The target is the DUF7668 domain-containing protein from Flammeovirga sp. SJP92.

Target sequence: MLMIKEVNTHNLKVVVLHIINTLSQLKFKELLDNLEYDEYYNWTPELLENVISNYGFPEESLGEYRISSISDYNEKIISDNIIDHEDGTYSLDFEVPLNGEMSDLTISIEIRKSDNSYKIVLGNIRVM

Starting binder sequence: SPELNEIISELADEAIEIIEESDPDDPIASEAGDLIGILPRIEVTGDEEALEKAVERLDSLIN

Backbone model:
Amino acid sequence: MLMIKEVNTHNLKVVVLHIINTLSQLKFKELLDNLEYDEYYNWTPELLENVISNYGFPEESLGEYRISSISDYNEKIISDNIIDHEDGTYSLDFEVPLNGEMSDLTISIEIRKSDNSYKIVLGNIRVM
Amino acid sequence: SPELNEIISELADEAIEIIEESDPDDPIASEAGDLIGILPRIEVTGDEEALEKAVERLDSLIN
């Protein structure tokens, strides 16, 4: 289960890069097995693949988008977009690279206090 | 522990460098990406055996 000890830019960059790396390898089941997700979205490995490959529109037949690694993921994406809800939760919306270029496809995560640490919860994936 | 936090932070930075310097299709990048996913949990749990295994995994990617 993906967790962090403290909410800061460094720890969140580790989380973001791990999510991007895992998705870039098409390891959709492995990500969902290691990450909580909001039940509202009913994520499955197949849905996750379809949403990403169709640029956030799983009903479309685009089919050629894949999350990719990028050599210098901008930490400002994290520091500018973290929201402290002041109740033990944070949220982060981060853009991901597609087909080798940074895109506006955005993954939302929630960071929830759990005992003496924080767990990472997958939210939506959409164009913002 | 402060010592564990420093060790984990250094391991994470080394693994991130591998990801950023490698071809995305290189198995080394995949291995480094898997490794950074487990490092935060090792810090949370304080599992010294998992830490030793993580160090060995990272060393094998560098050397």

All structures and binding outcomes here are computed predictions, not experimental measurements.

Candidate 1 mutates the binder from E to R at position 10, which is predicted to be neutral. Neither side chain at this first-helix site engages the target consistently, and the starting design remains the running best.

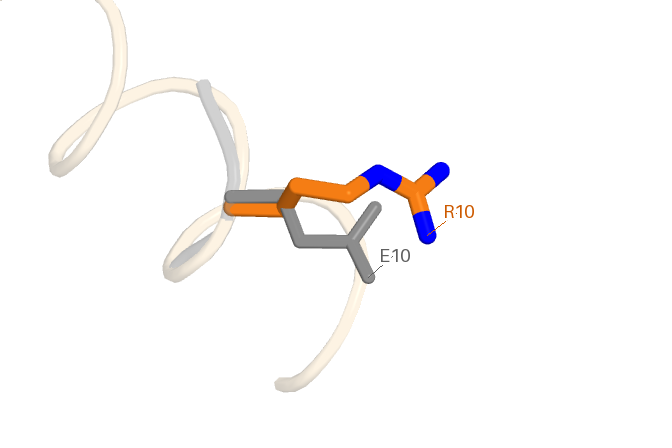
E to R at position 10, with no target residue near enough to draw; close-ups show old side chains in gray, new ones in orange and target residues in blue. Throughout, dashed lines are the polar contacts of just the one model drawn; a bond that most other predictions lack is treated as absent in the text.

Candidate 2, I to V at position 36 in the second helix, is predicted to diminish binding. I36 rests against target L17 and H18, whereas the variant cannot be placed reliably on the target. Valine may be too short to fill this spot, and isoleucine stays.

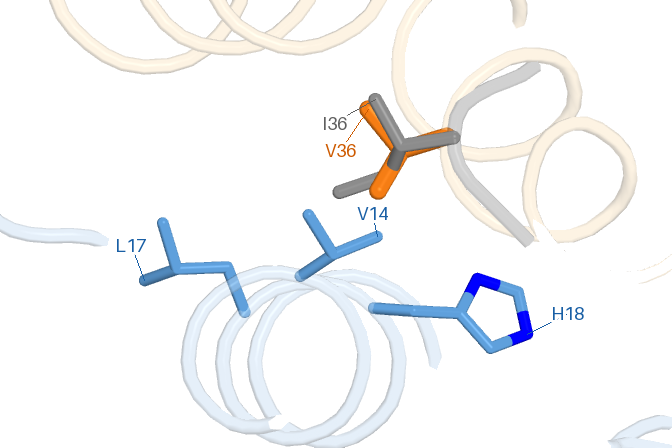
I to V at position 36, with target V14, L17 and H18.

Candidate 3 combines G to N at position 33 with V to A at position 44 and is predicted to boost binding greatly. N33 keeps glycine's backbone hydrogen bond to target H18, adds hydrogen bonds to H18 and T22, and packs against H18 and N21. Its amide plausibly suits this polar patch. A44 gives up valine's packing on target I4, K5 and S117.

The binder also shifts: its N5, I16 and I19 gain contact with target K5, V14 and S71, respectively, while I36 leaves target L17 and P40 leaves I4 and V14. Neither mutation can be credited alone, and both enter the running best.

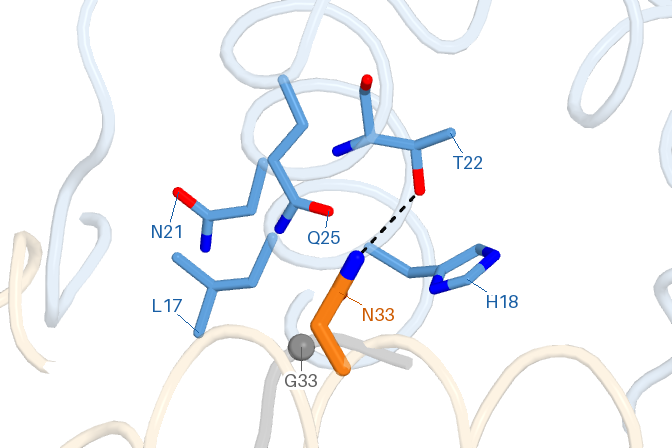
G to N at position 33, with target H18, N21 and T22.

Candidate 4 changes N to Q at position 5 and N to T at position 33, and the predicted effect is strongly negative. No dependable pose emerges. Threonine may be unable to reproduce N33's hydrogen bonds, or glutamine may fit less well against target K5. The pair is discarded.

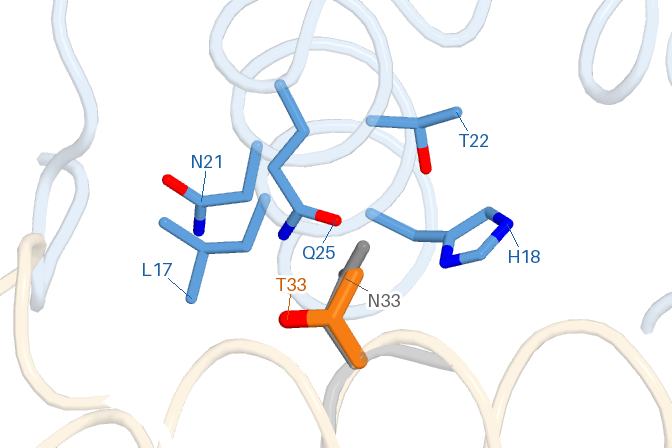
N to T at position 33, overlaid on the earlier pose, with target H18, N21 and T22.

In candidate 5, E to Q at position 43 is predicted to weaken binding. E43 forms a salt bridge with target K5, while the similarly sized but uncharged Q43 makes no lasting contact. Charge therefore appears to matter in this pose, and glutamate is retained.

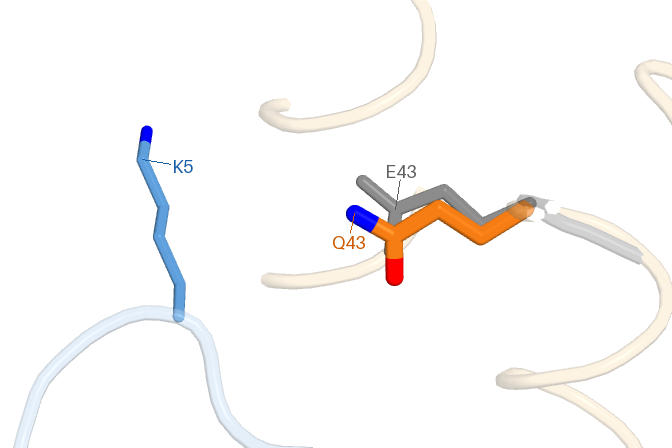
E to Q at position 43, with target K5.

Candidate 6, with A to S at position 12 and S to Q at position 30, is predicted to be beneficial. S12 grazes target V14, where alanine had no stable contact. Q30 replaces serine's hydrogen bond to target Q25 with packing against it, and binder P40 loses its packing on target M1. These contacts do not clearly explain the gain or assign it to either mutation. Both are carried forward.

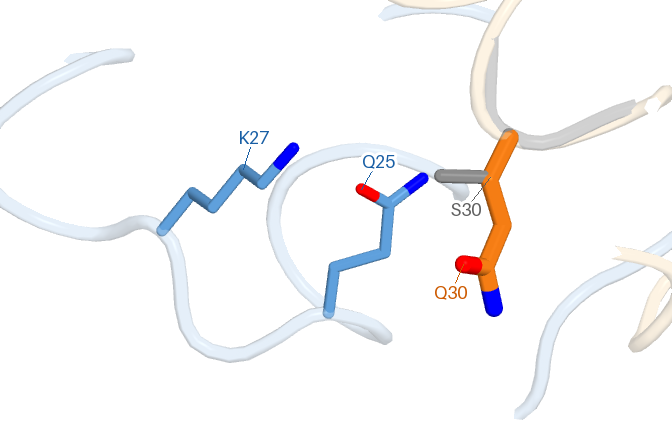
S to Q at position 30, with target Q25 and K27.

Candidate 7 pairs E to A at position 20 with Q to T at position 30 and is predicted to diminish binding sharply. The variant has no reliable placement. Alanine cannot form E20's salt bridge with target K13, although it removes a like charge near target D72, and threonine may not reach target Q25 as glutamine does. Either loss could be responsible, and neither mutation is kept.

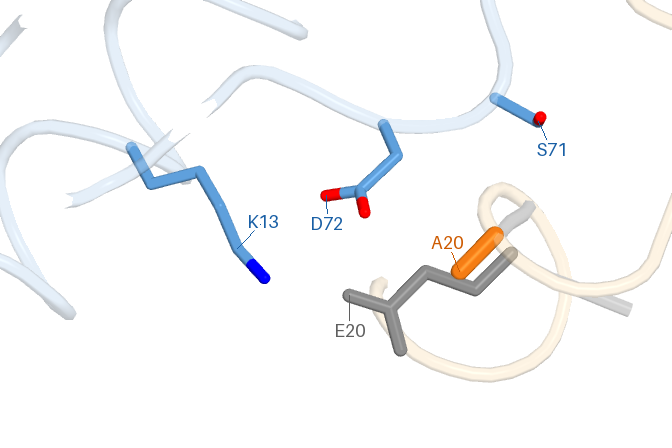
E to A at position 20, overlaid on the earlier pose, with target K13, S71 and D72.

For candidate 8, P to L at position 40 in the second helix, the predicted effect is positive. Proline only brushes target M1, L2 and M3. Leucine packs against target L2 and H18 and makes a backbone-to-backbone hydrogen bond with M3, so both its larger nonpolar side chain and a backbone freed from the proline ring may help.

Binder R41 gains contact with target N34 as G37 loses a backbone hydrogen bond to it. Binder E43 trades its salt bridge with target K5 for packing on M3 and I4, suggesting that this bridge can be spared when other contacts compensate. L40 joins the running best.

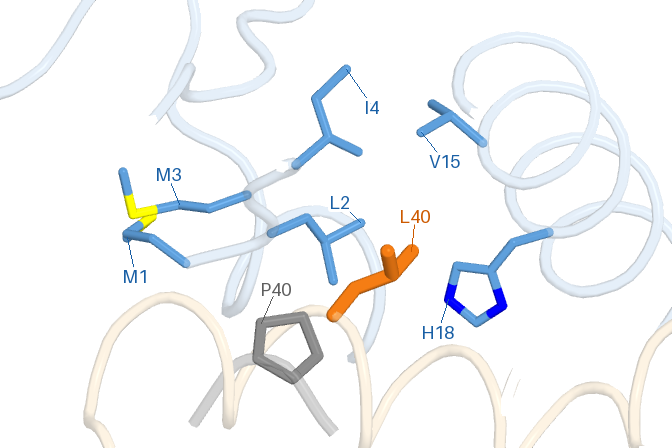
P to L at position 40, with target M1, L2, M3 and H18.

Candidate 9, N to D at position 5 in the first helix, is predicted to strengthen binding. Aspartate preserves the packing on target K5 and adds a salt bridge, probably supplying the charge partner that this lysine lost in the previous candidate. This design becomes the running best.

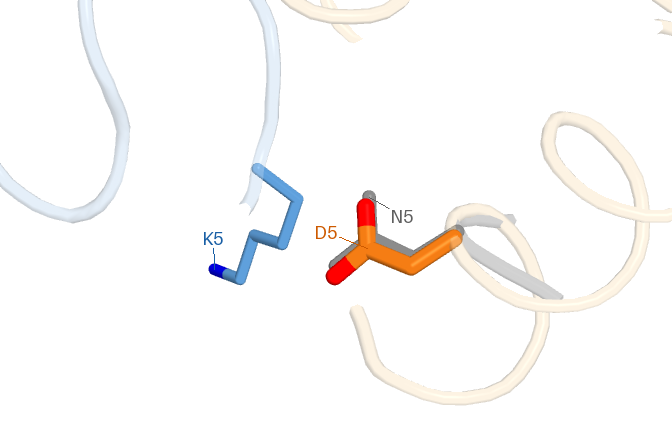
N to D at position 5, with target K5.

Candidate 10 introduces S to E at position 9, with no predicted change in binding. Neither residue holds a contact with the target, so the added charge has no evident partner. S9 stays.

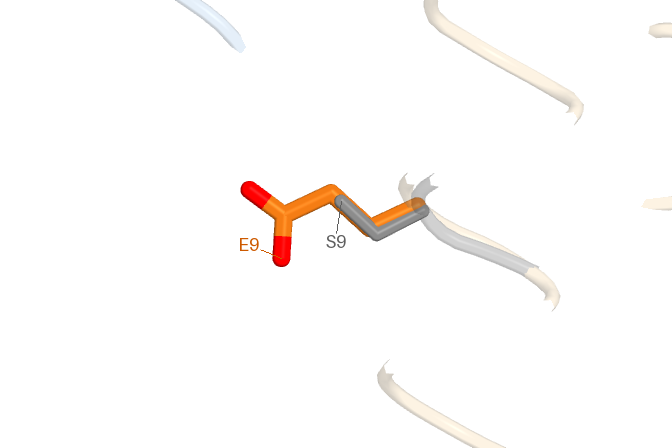
S to E at position 9, with no target residue in drawing range.

In candidate 11, I to L at position 16 is predicted to be neutral. Packing at this position moves from target V14 to K13, while binder I36 picks up V14. The exchanges seem to balance, and I16 is retained.

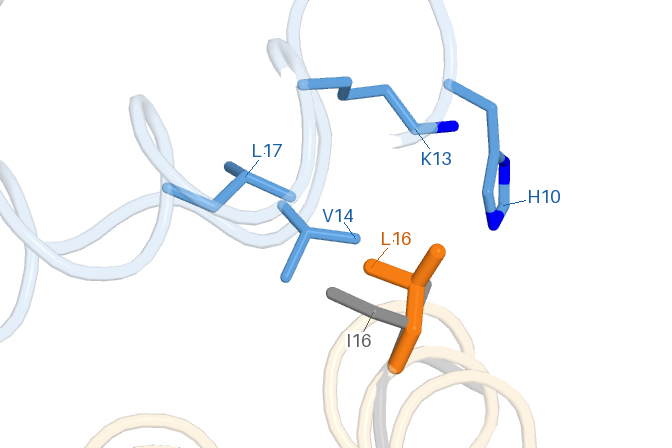
I to L at position 16, with target K13 and V14.

Candidate 12 carries L to I at position 40 and E to Q at position 43, a combination predicted to be highly deleterious. I40 packs on target L2 and M3 but lacks the backbone hydrogen bond to M3, perhaps because branching near the backbone alters the fit. Q43 keeps E43's packing on target K5 but loses that on M3 and I4, along with a hydrogen bond to S117. Q43 was also unfavorable alone, in an earlier pose, so the role of I40 is uncertain. Both are dropped.

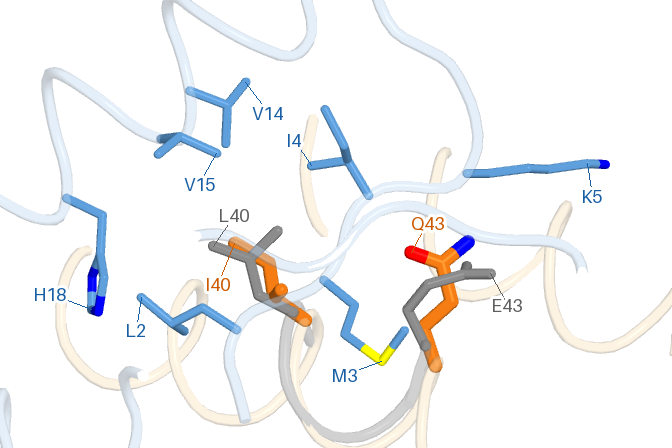
L to I at position 40 and E to Q at position 43, with target L2, M3, I4 and K5.

Candidate 13, D to R at position 59, is predicted to leave binding about the same. This third-helix site has no persistent target contact with either charge, and the running best stands.

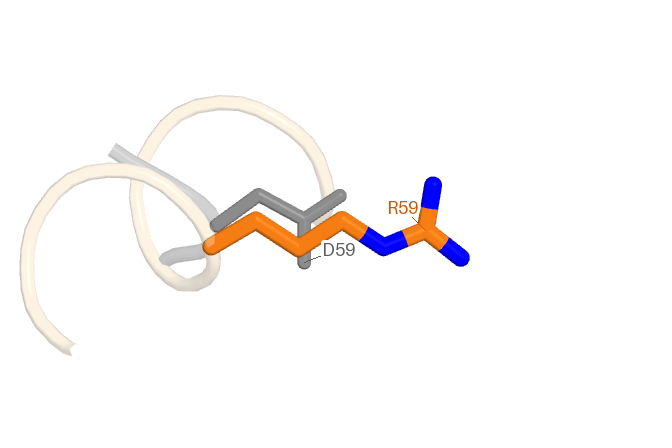
D to R at position 59, with no target residue nearby.

With N to D at position 33, candidate 14 is predicted to weaken binding. D33 retains the hydrogen bonds and packing with target H18 but loses the hydrogen bond to T22 and the packing on N21. New contact between binder L40 and target V15 does not make up the difference. The site likely prefers a neutral amide, which can donate hydrogen bonds as well as accept them, and N33 stays.

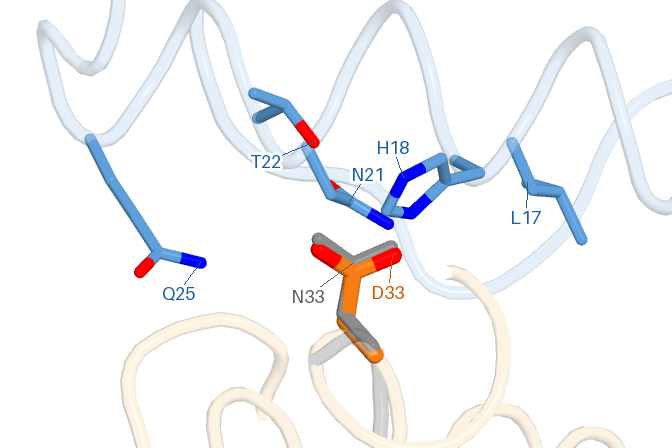
N to D at position 33, with target H18, N21 and T22.

The predicted effect of candidate 15, P to R at position 2, is neutral. Neither residue at the start of the first helix engages the target steadily, and the mutation is not adopted.

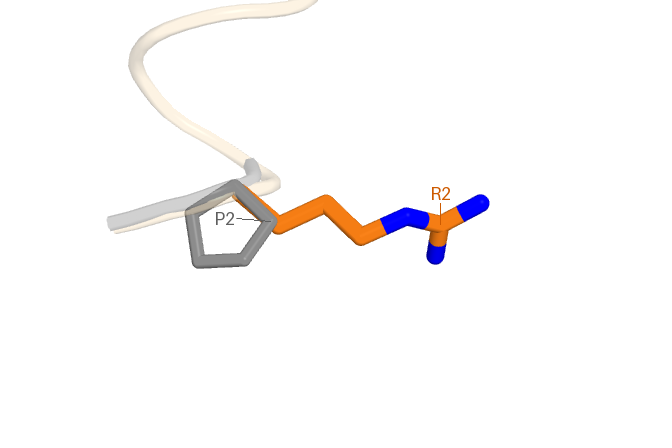
P to R at position 2, with no target residue close enough to show.

Candidate 16 combines D to E at position 5 with E to N at position 20 and is predicted to be deleterious. E5 still packs on target K5 but forms no salt bridge, possibly because its extra length misplaces the charge. N20 avoids the like charge of target D72 and hydrogen-bonds to the backbone of S71, but gives up the salt bridge with K13. The lost charge pairs are a likely cause, though their shares cannot be separated. Neither mutation is kept.

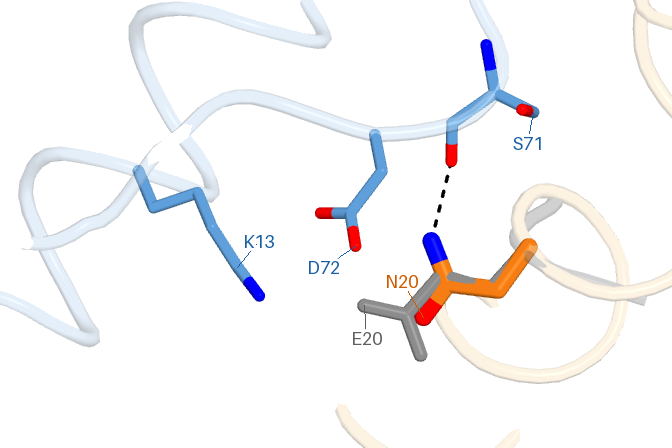
E to N at position 20, with target K13, S71 and D72.

The overall best design is candidate 9, which carries D5, S12, Q30, N33, L40 and A44. Its interface is modelled with confidence, and it is predicted to bind far more strongly than the starting design.

Final binder sequence: SPELDEIISELSDEAIEIIEESDPDDPIAQEANDLIGILLRIEATGDEEALEKAVERLDSLIN

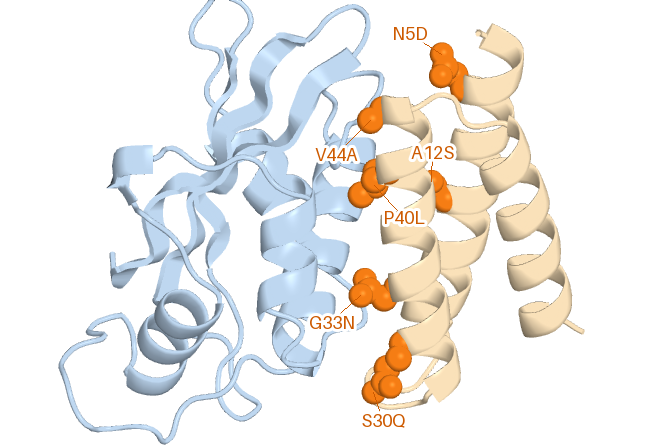
The final complex, with the target in pale blue, the binder in pale orange and side chains that differ from the start as orange spheres.

Against this target, the predictions favor a neutral amide at binder position 33, facing target H18, N21 and T22, with isoleucine at 36 also packing on H18. At the target's N-terminal loop, they favor leucine at 40 against L2 and M3, glutamate at 43 reaching M3, I4, K5 and S117, and a short acidic side chain at 5 paired with K5. Glutamate at 20, opposite target K13, also appears useful, although it is only ever replaced alongside another mutation. Binder D13 and D34 pair with target H10 and K27 but are untested.

Position 16 accepts either isoleucine or leucine, and the charge changes tried at 2, 9, 10 and 59 offer no predicted gain. The predictions argue against valine at 36, aspartate at 33, proline at 40 and glutamine at 43, and against combinations that remove the salt bridges to target K5 and K13.